# Varying a helical minibinder against ribosomal protein eL33

We begin with a 73-residue minibinder that lays its first and third helices across the strands and loops of its target, the large ribosomal subunit protein eL33.

Our starting design: SESDDYRELIDGLIAYIDELLPLASRRNARELRAIKRLAKRRLGAARSADELYAVMRLILRKVTRVAKKVYAQ

Our target: MVKGIVVQFRRGRRNYTPRHFLIDAGSKNKDEASKLVGKELIWTSPGKEKKHIKGKIAATHGNKGLVRAIFEKGLPGQAITTEVEVK

A model of the two together, with the target as the first chain:
């Protein structure tokens, strides 16, 4: 099981609930990160009442191993610094 | 630039700390303020994209730990 950490949402012009995020999935470089493109993500909300939101790794970001992800639904602001599961 | 990208991510983490502070207990707020000071200090001292990336990851890890405590309060 591979885990990533939500680093930041990608800003949009009309961004009521952001769906685009940068993820630190532990990749050491762009080449490793590129192998994750296309993989599914599951975000699970913190707290007692668990919500699961699916997403997908859409592309690499930069040369250090960050990836860009798109989720089916917007994540709440508290999703920053939370874990996602990479399937 | 790669350096500007990582600076923006660190600034975003600093802003997120500010969003957590009103929600935090006295103890957790003290930790968040310490992380914020560290982030600003390291951001000002870094001179390469590699250093900035390392700072971003360090601050991300530290904020992650405290954010879990804040939401568990």
């Amino acid at each position: 099981m591979v885990k990533g950490i939500v680093v930041q949402f990608r800003r949009g012009r009309r961004n009521y609930t952001p769906r685009h995020f940068l993820i630190d999935a532990g990749s050491k470089n762009k080449d490793e990160a590129s192998k994750l493109v296309g993989k599914e993500l599951i975000w699970t909300s913190p707290g007692k009442e668990k919500k699961h939101i699916k997403g997908k790794i859409a592309a690499t970001h930069g040369n250090k191993g960050l990836v860009r992800a798109i989720f089916e639904k917007g994540l709440p602001g508290q999703a920053i610094t939370t874990e996602v599961e990479v399937k | 630039s790669e350096s500007d990208d990582y600076r923006e991510l660190i600034d975003g983490l600093i802003a997120y700390i500010d969003e957590l502070l009103p929600l935090a207990s006295r103890r957790n707020a003290r930790e968040l303020r310490a992380i914020k000071r560290l982030a600003k200090r390291r951001l000002g001292a870094a001179r390469s994209a590699d250093e900035l990336y390392a700072v971003m990851r360090l601050i991300l890890r530290k904020v992650t730990r405290v954010a879990k405590k804040v939401y568990a309060q």

Hydrophobic binder residues meet the target's I5, V7, L22 and L66, while charged ones pair with its R11, D24 and K64. All the structures and binding effects here come from computation, not measurement. Every mutation is in the binder, and we compare each candidate with the best so far, our working design.

## Y53F

Y53, on helix 3, rests against the target's K64 and L66 and hydrogen-bonds to the K64 backbone. Y53F is predicted to render the binder far more potent, so we carry it forward.

The ring stays packed, and the hydroxyl's bond appears dispensable. Elsewhere, binder residues E2, R57 and L60 gain contacts with the target's K64, S27 and D24, respectively, which may contribute.

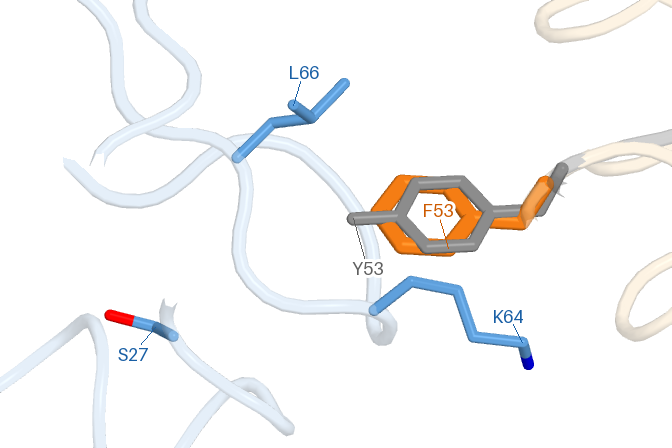
Y53F beside target S27, K64 and L66, with the old side chain gray, the new one orange and target residues blue. These views use one predicted model apiece and draw its polar contacts as dashes; only those that persist from model to model count as bonds in the text.

## E19F

E19, on helix 1, has no lasting contact with the target. In the E19F variant, the modelled interaction is weakened. Phenylalanine finds no partner either, so contacts don't explain the loss.

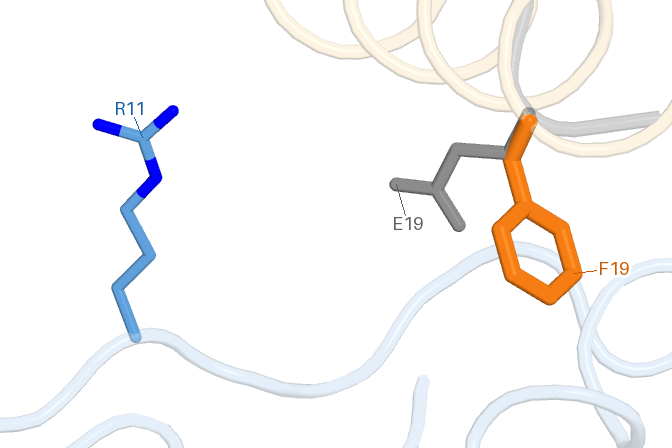
E19F with the target's R11.

## D5T

D5, early in helix 1, hydrogen-bonds to the target's H61. In silico, D5T should lower affinity sharply. Threonine only grazes the histidine, suggesting that a carboxylate suits this partner better.

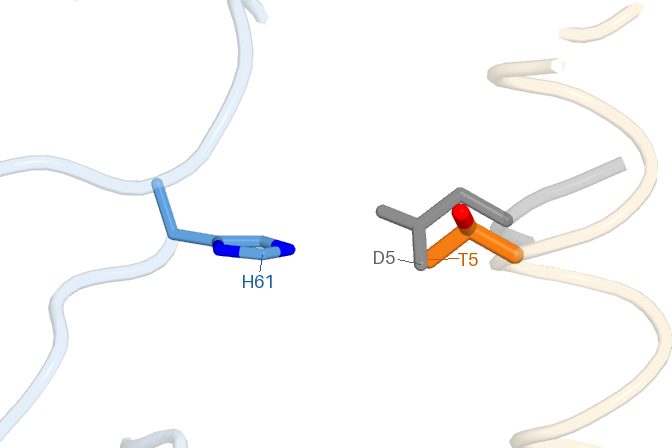
D5T with the target's H61.

## L9V

L9, on helix 1, nestles against the target's V7 and L22. L9V is expected to lower affinity greatly. No reliable binding pose emerges; perhaps valine is too short to reach this hydrophobic patch.

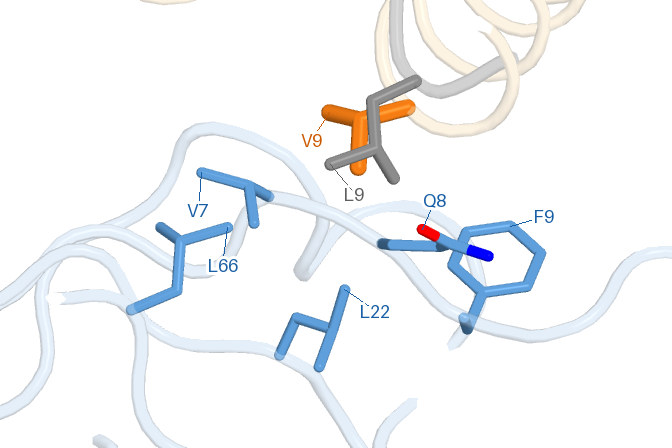
L9V among target V7, Q8, F9, L22 and L66.

## L60K

L60, on helix 3, touches the target's I5, V7, D24 and T81. With L60K, predicted affinity plunges. The binder cannot be placed with confidence, plausibly because burying a charge against I5 and V7 is costly.

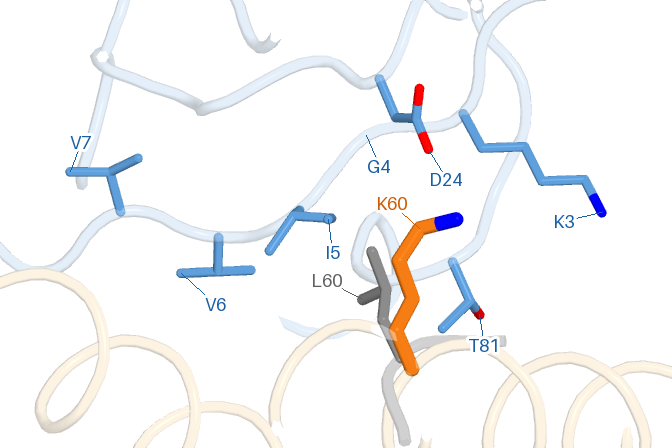
L60K among target residues including I5, V7, D24 and T81.

## R57Q

R57, on helix 3, forms a salt bridge with the target's D24 and a hydrogen bond to its S27 backbone. If tested, R57Q should come out far behind the working design.

Glutamine hydrogen-bonds to D24, but both original links disappear, as does binder L60's contact with D24. Charge and reach probably both matter.

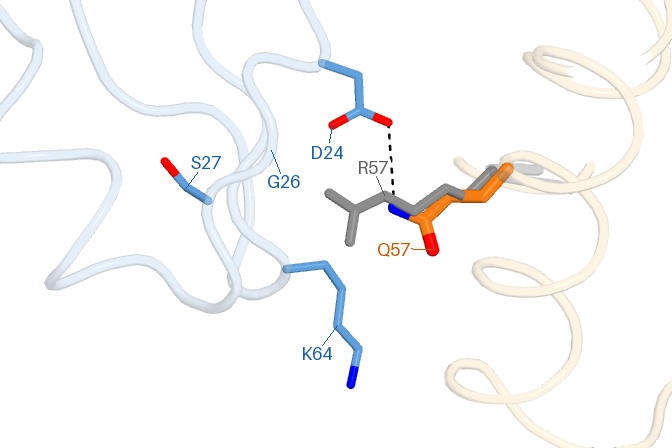
R57Q with target D24, G26, S27 and K64.

## Y16L

Y16, on helix 1, lies against the target's I80 and T81. Y16L is predicted to make the binder less potent. Leucine touches the same pair, so the cause is unclear, though it offers less reach and no polar tip.

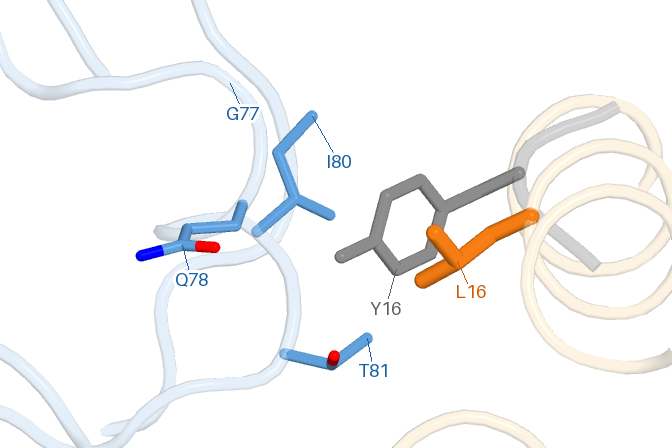
Y16L with target G77, Q78, I80 and T81.

## E19D

We return to the binder's E19, which lacks a stable target partner. In the E19D variant, the computed interaction is weakened. Aspartate makes no lasting contact either; its lower helix propensity is one possible cause.

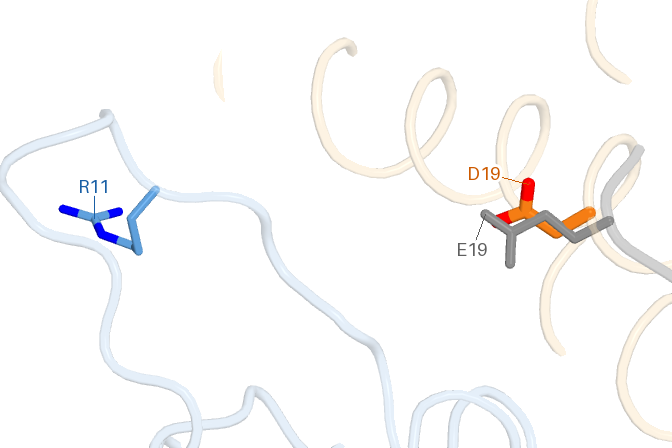
E19D with the target's R11.

## R57Y

Now tyrosine replaces the arginine that holds the target's D24 and S27. In silico, R57Y should lower affinity severely. The resulting pose is uncertain, but a neutral ring presumably cannot replace the salt bridge.

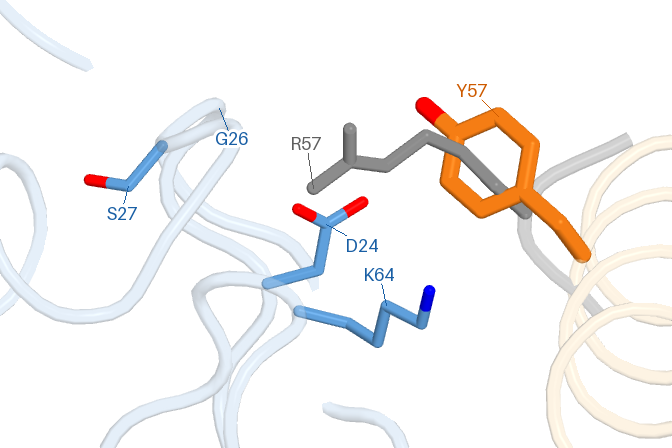
R57Y with target D24, G26, S27 and K64.

## M56A

M56, on helix 3, leans on the target's L66. M56A is expected to cost a great deal of affinity. We get no trustworthy pose, possibly because alanine leaves a gap in the hydrophobic packing.

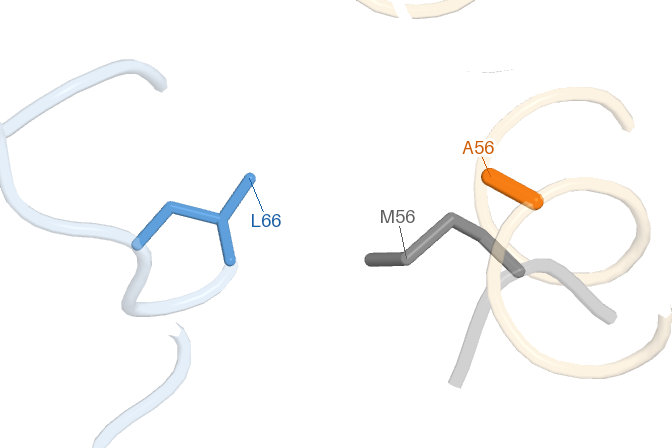
M56A with the target's L66.

## E2M

E2, at the start of helix 1, forms a salt bridge with the target's K64. With E2M, modelled affinity falls steeply. The binder's placement becomes doubtful, and losing the charge pair is a likely reason.

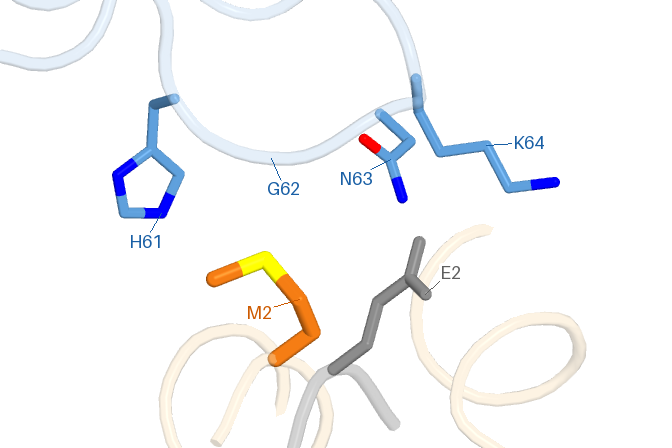
E2M beside target residues H61 through K64.

## D5E

This candidate lengthens the acid that hydrogen-bonds to the target's H61. If tested, D5E should come out ahead of the working design, and we keep it alongside Y53F.

Glutamate retains the bond and also presses against H61. Its extra methylene seems to improve the fit while preserving the carboxylate that threonine lacks.

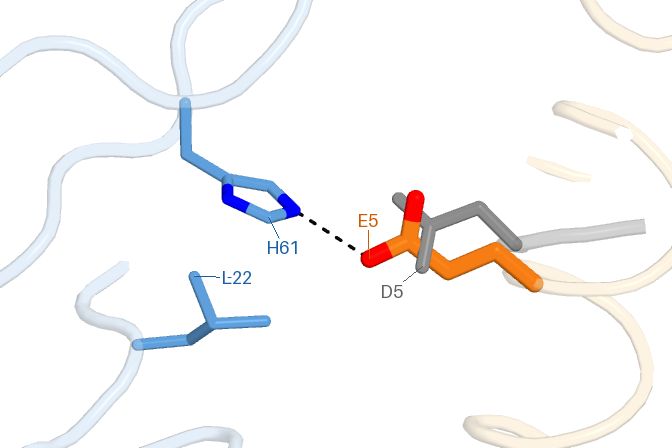
D5E with target L22 and H61.

## F53M

The binder's F53 sits against the target's K64 and L66. F53M renders the binder less potent in the prediction.

Methionine keeps both partners. Binder residues Y16 and R57 gain contacts, including bonds to the target's backbone, while L60 loses the target's D24. A rigid ring may fill this site better than a flexible chain.

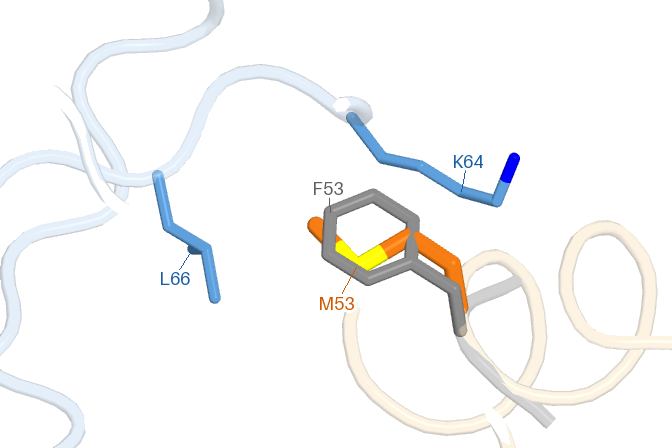
F53M with target K64 and L66.

## R57K

Here we keep the positive charge at R57, partner to the target's D24 and S27. In the R57K variant, the predicted interaction is greatly weakened.

Lysine still pairs with D24, but the S27 bond and binder L60's contact with D24 are lost, although binder Y16 gains a bond to the target's I80 backbone. Charge alone seems insufficient; arginine's broad guanidinium can engage two partners at once.

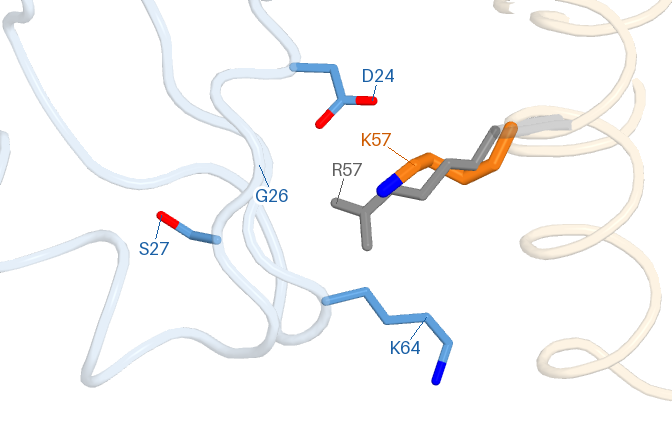
R57K with target D24, G26, S27 and K64.

## Y16R

Next, arginine replaces the tyrosine lying on the target's I80 and T81. In silico, Y16R should raise affinity substantially, so it joins the working design.

Arginine lies along the target's Q78, I80 and T81, hydrogen-bonding to T81 and to the backbones of the other two. That network probably outweighs the packing lost by binder K68 and Y71 against target E83 and Q78.

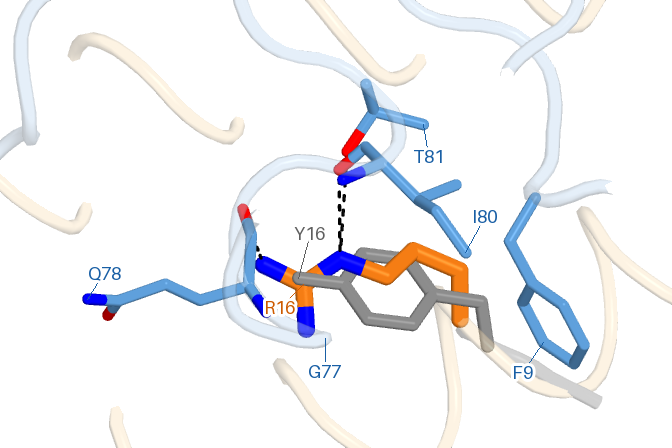
Y16R with target F9, G77, Q78, I80 and T81.

## T64A

T64, on helix 3, touches the target's I5 and T81. T64A is expected to leave affinity roughly intact, and we stay with threonine.

Alanine keeps only I5. The target's T81 also loses its hydrogen bond with binder R16 but gains contact with L60, so the changes may offset one another.

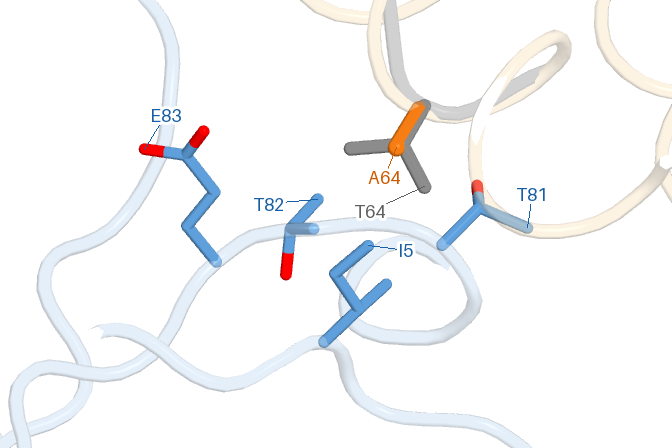
T64A with target I5, T81, T82 and E83.

## F53Y

We now restore the hydroxyl to the ring resting on the target's K64 and L66. With F53Y, computed affinity is essentially preserved, and phenylalanine stays.

The K64 backbone bond returns, while binder Y6 and R57 lose packing against target K64 and G26, respectively. Phenylalanine's earlier large advantage thus seems to depend on context: positions 5 and 16 have since changed, and we cannot separate their roles.

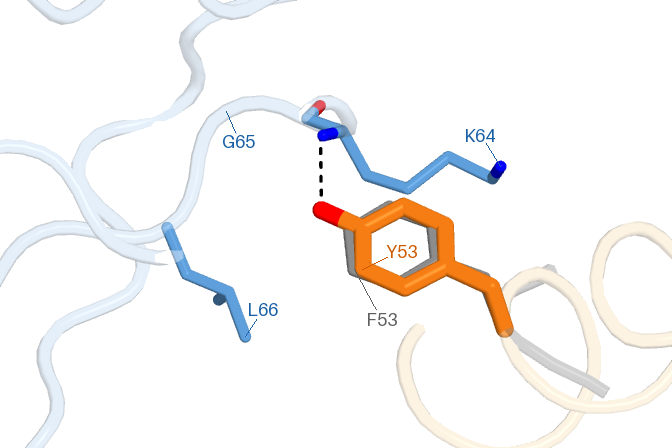
F53Y with target K64, G65 and L66.

## R16L

The binder's R16 both touches and hydrogen-bonds to the target's Q78, I80 and T81. If tested, R16L should finish far behind the working design.

Leucine still contacts I80 and T81, and binder Y71 regains the target's Q78, but the hydrogen bonds vanish. Packing alone appears a poor substitute.

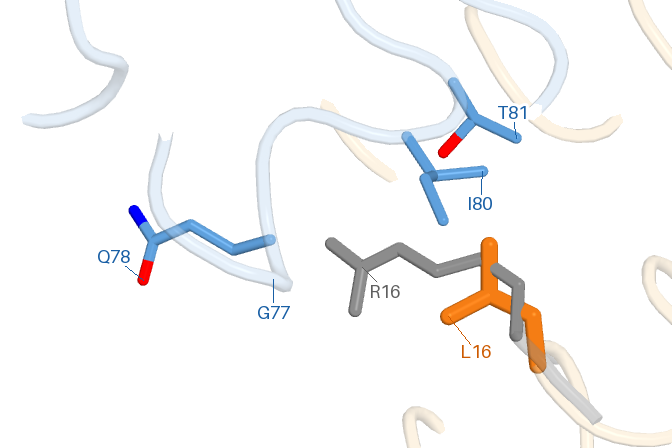
R16L with target G77, Q78, I80 and T81.

## D5E, Y16R and Y53F together

Our best design carries these three mutations. It has a confidently modelled interface and is predicted to bind far better than the start.

Its sequence: SESDEYRELIDGLIARIDELLPLASRRNARELRAIKRLAKRRLGAARSADELFAVMRLILRKVTRVAKKVYAQ

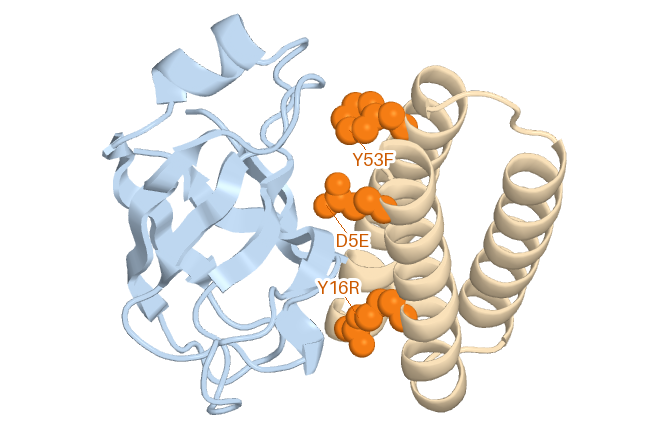
The final complex, with the target pale blue, the binder pale orange and the side chains from D5E, Y16R and Y53F as orange spheres.

So what does eL33 want from a binder? The predictions favor sizeable hydrophobic side chains at binder positions 9, 56 and 60, covering the target's I5, V7, L22 and L66. At position 53 they favor an aromatic ring, with phenylalanine matching or beating tyrosine depending on context.

Around that patch, they favor polar groups with enough reach. Glutamate at binder position 2 pairs with the target's K64, and glutamate at 5 meets its H61. Arginine at 16 bonds to the target's Q78, I80 and T81, while arginine at 57 spans its D24 and S27. Binder position 64 accepts either threonine or alanine.

The predictions argue against shrinking the binder's L9 or M56, putting lysine at 60, neutralizing the acids at 2 and 5, or replacing either arginine, even with lysine at 57. They also favor keeping E19, a reminder that a residue can matter without steadily touching the target.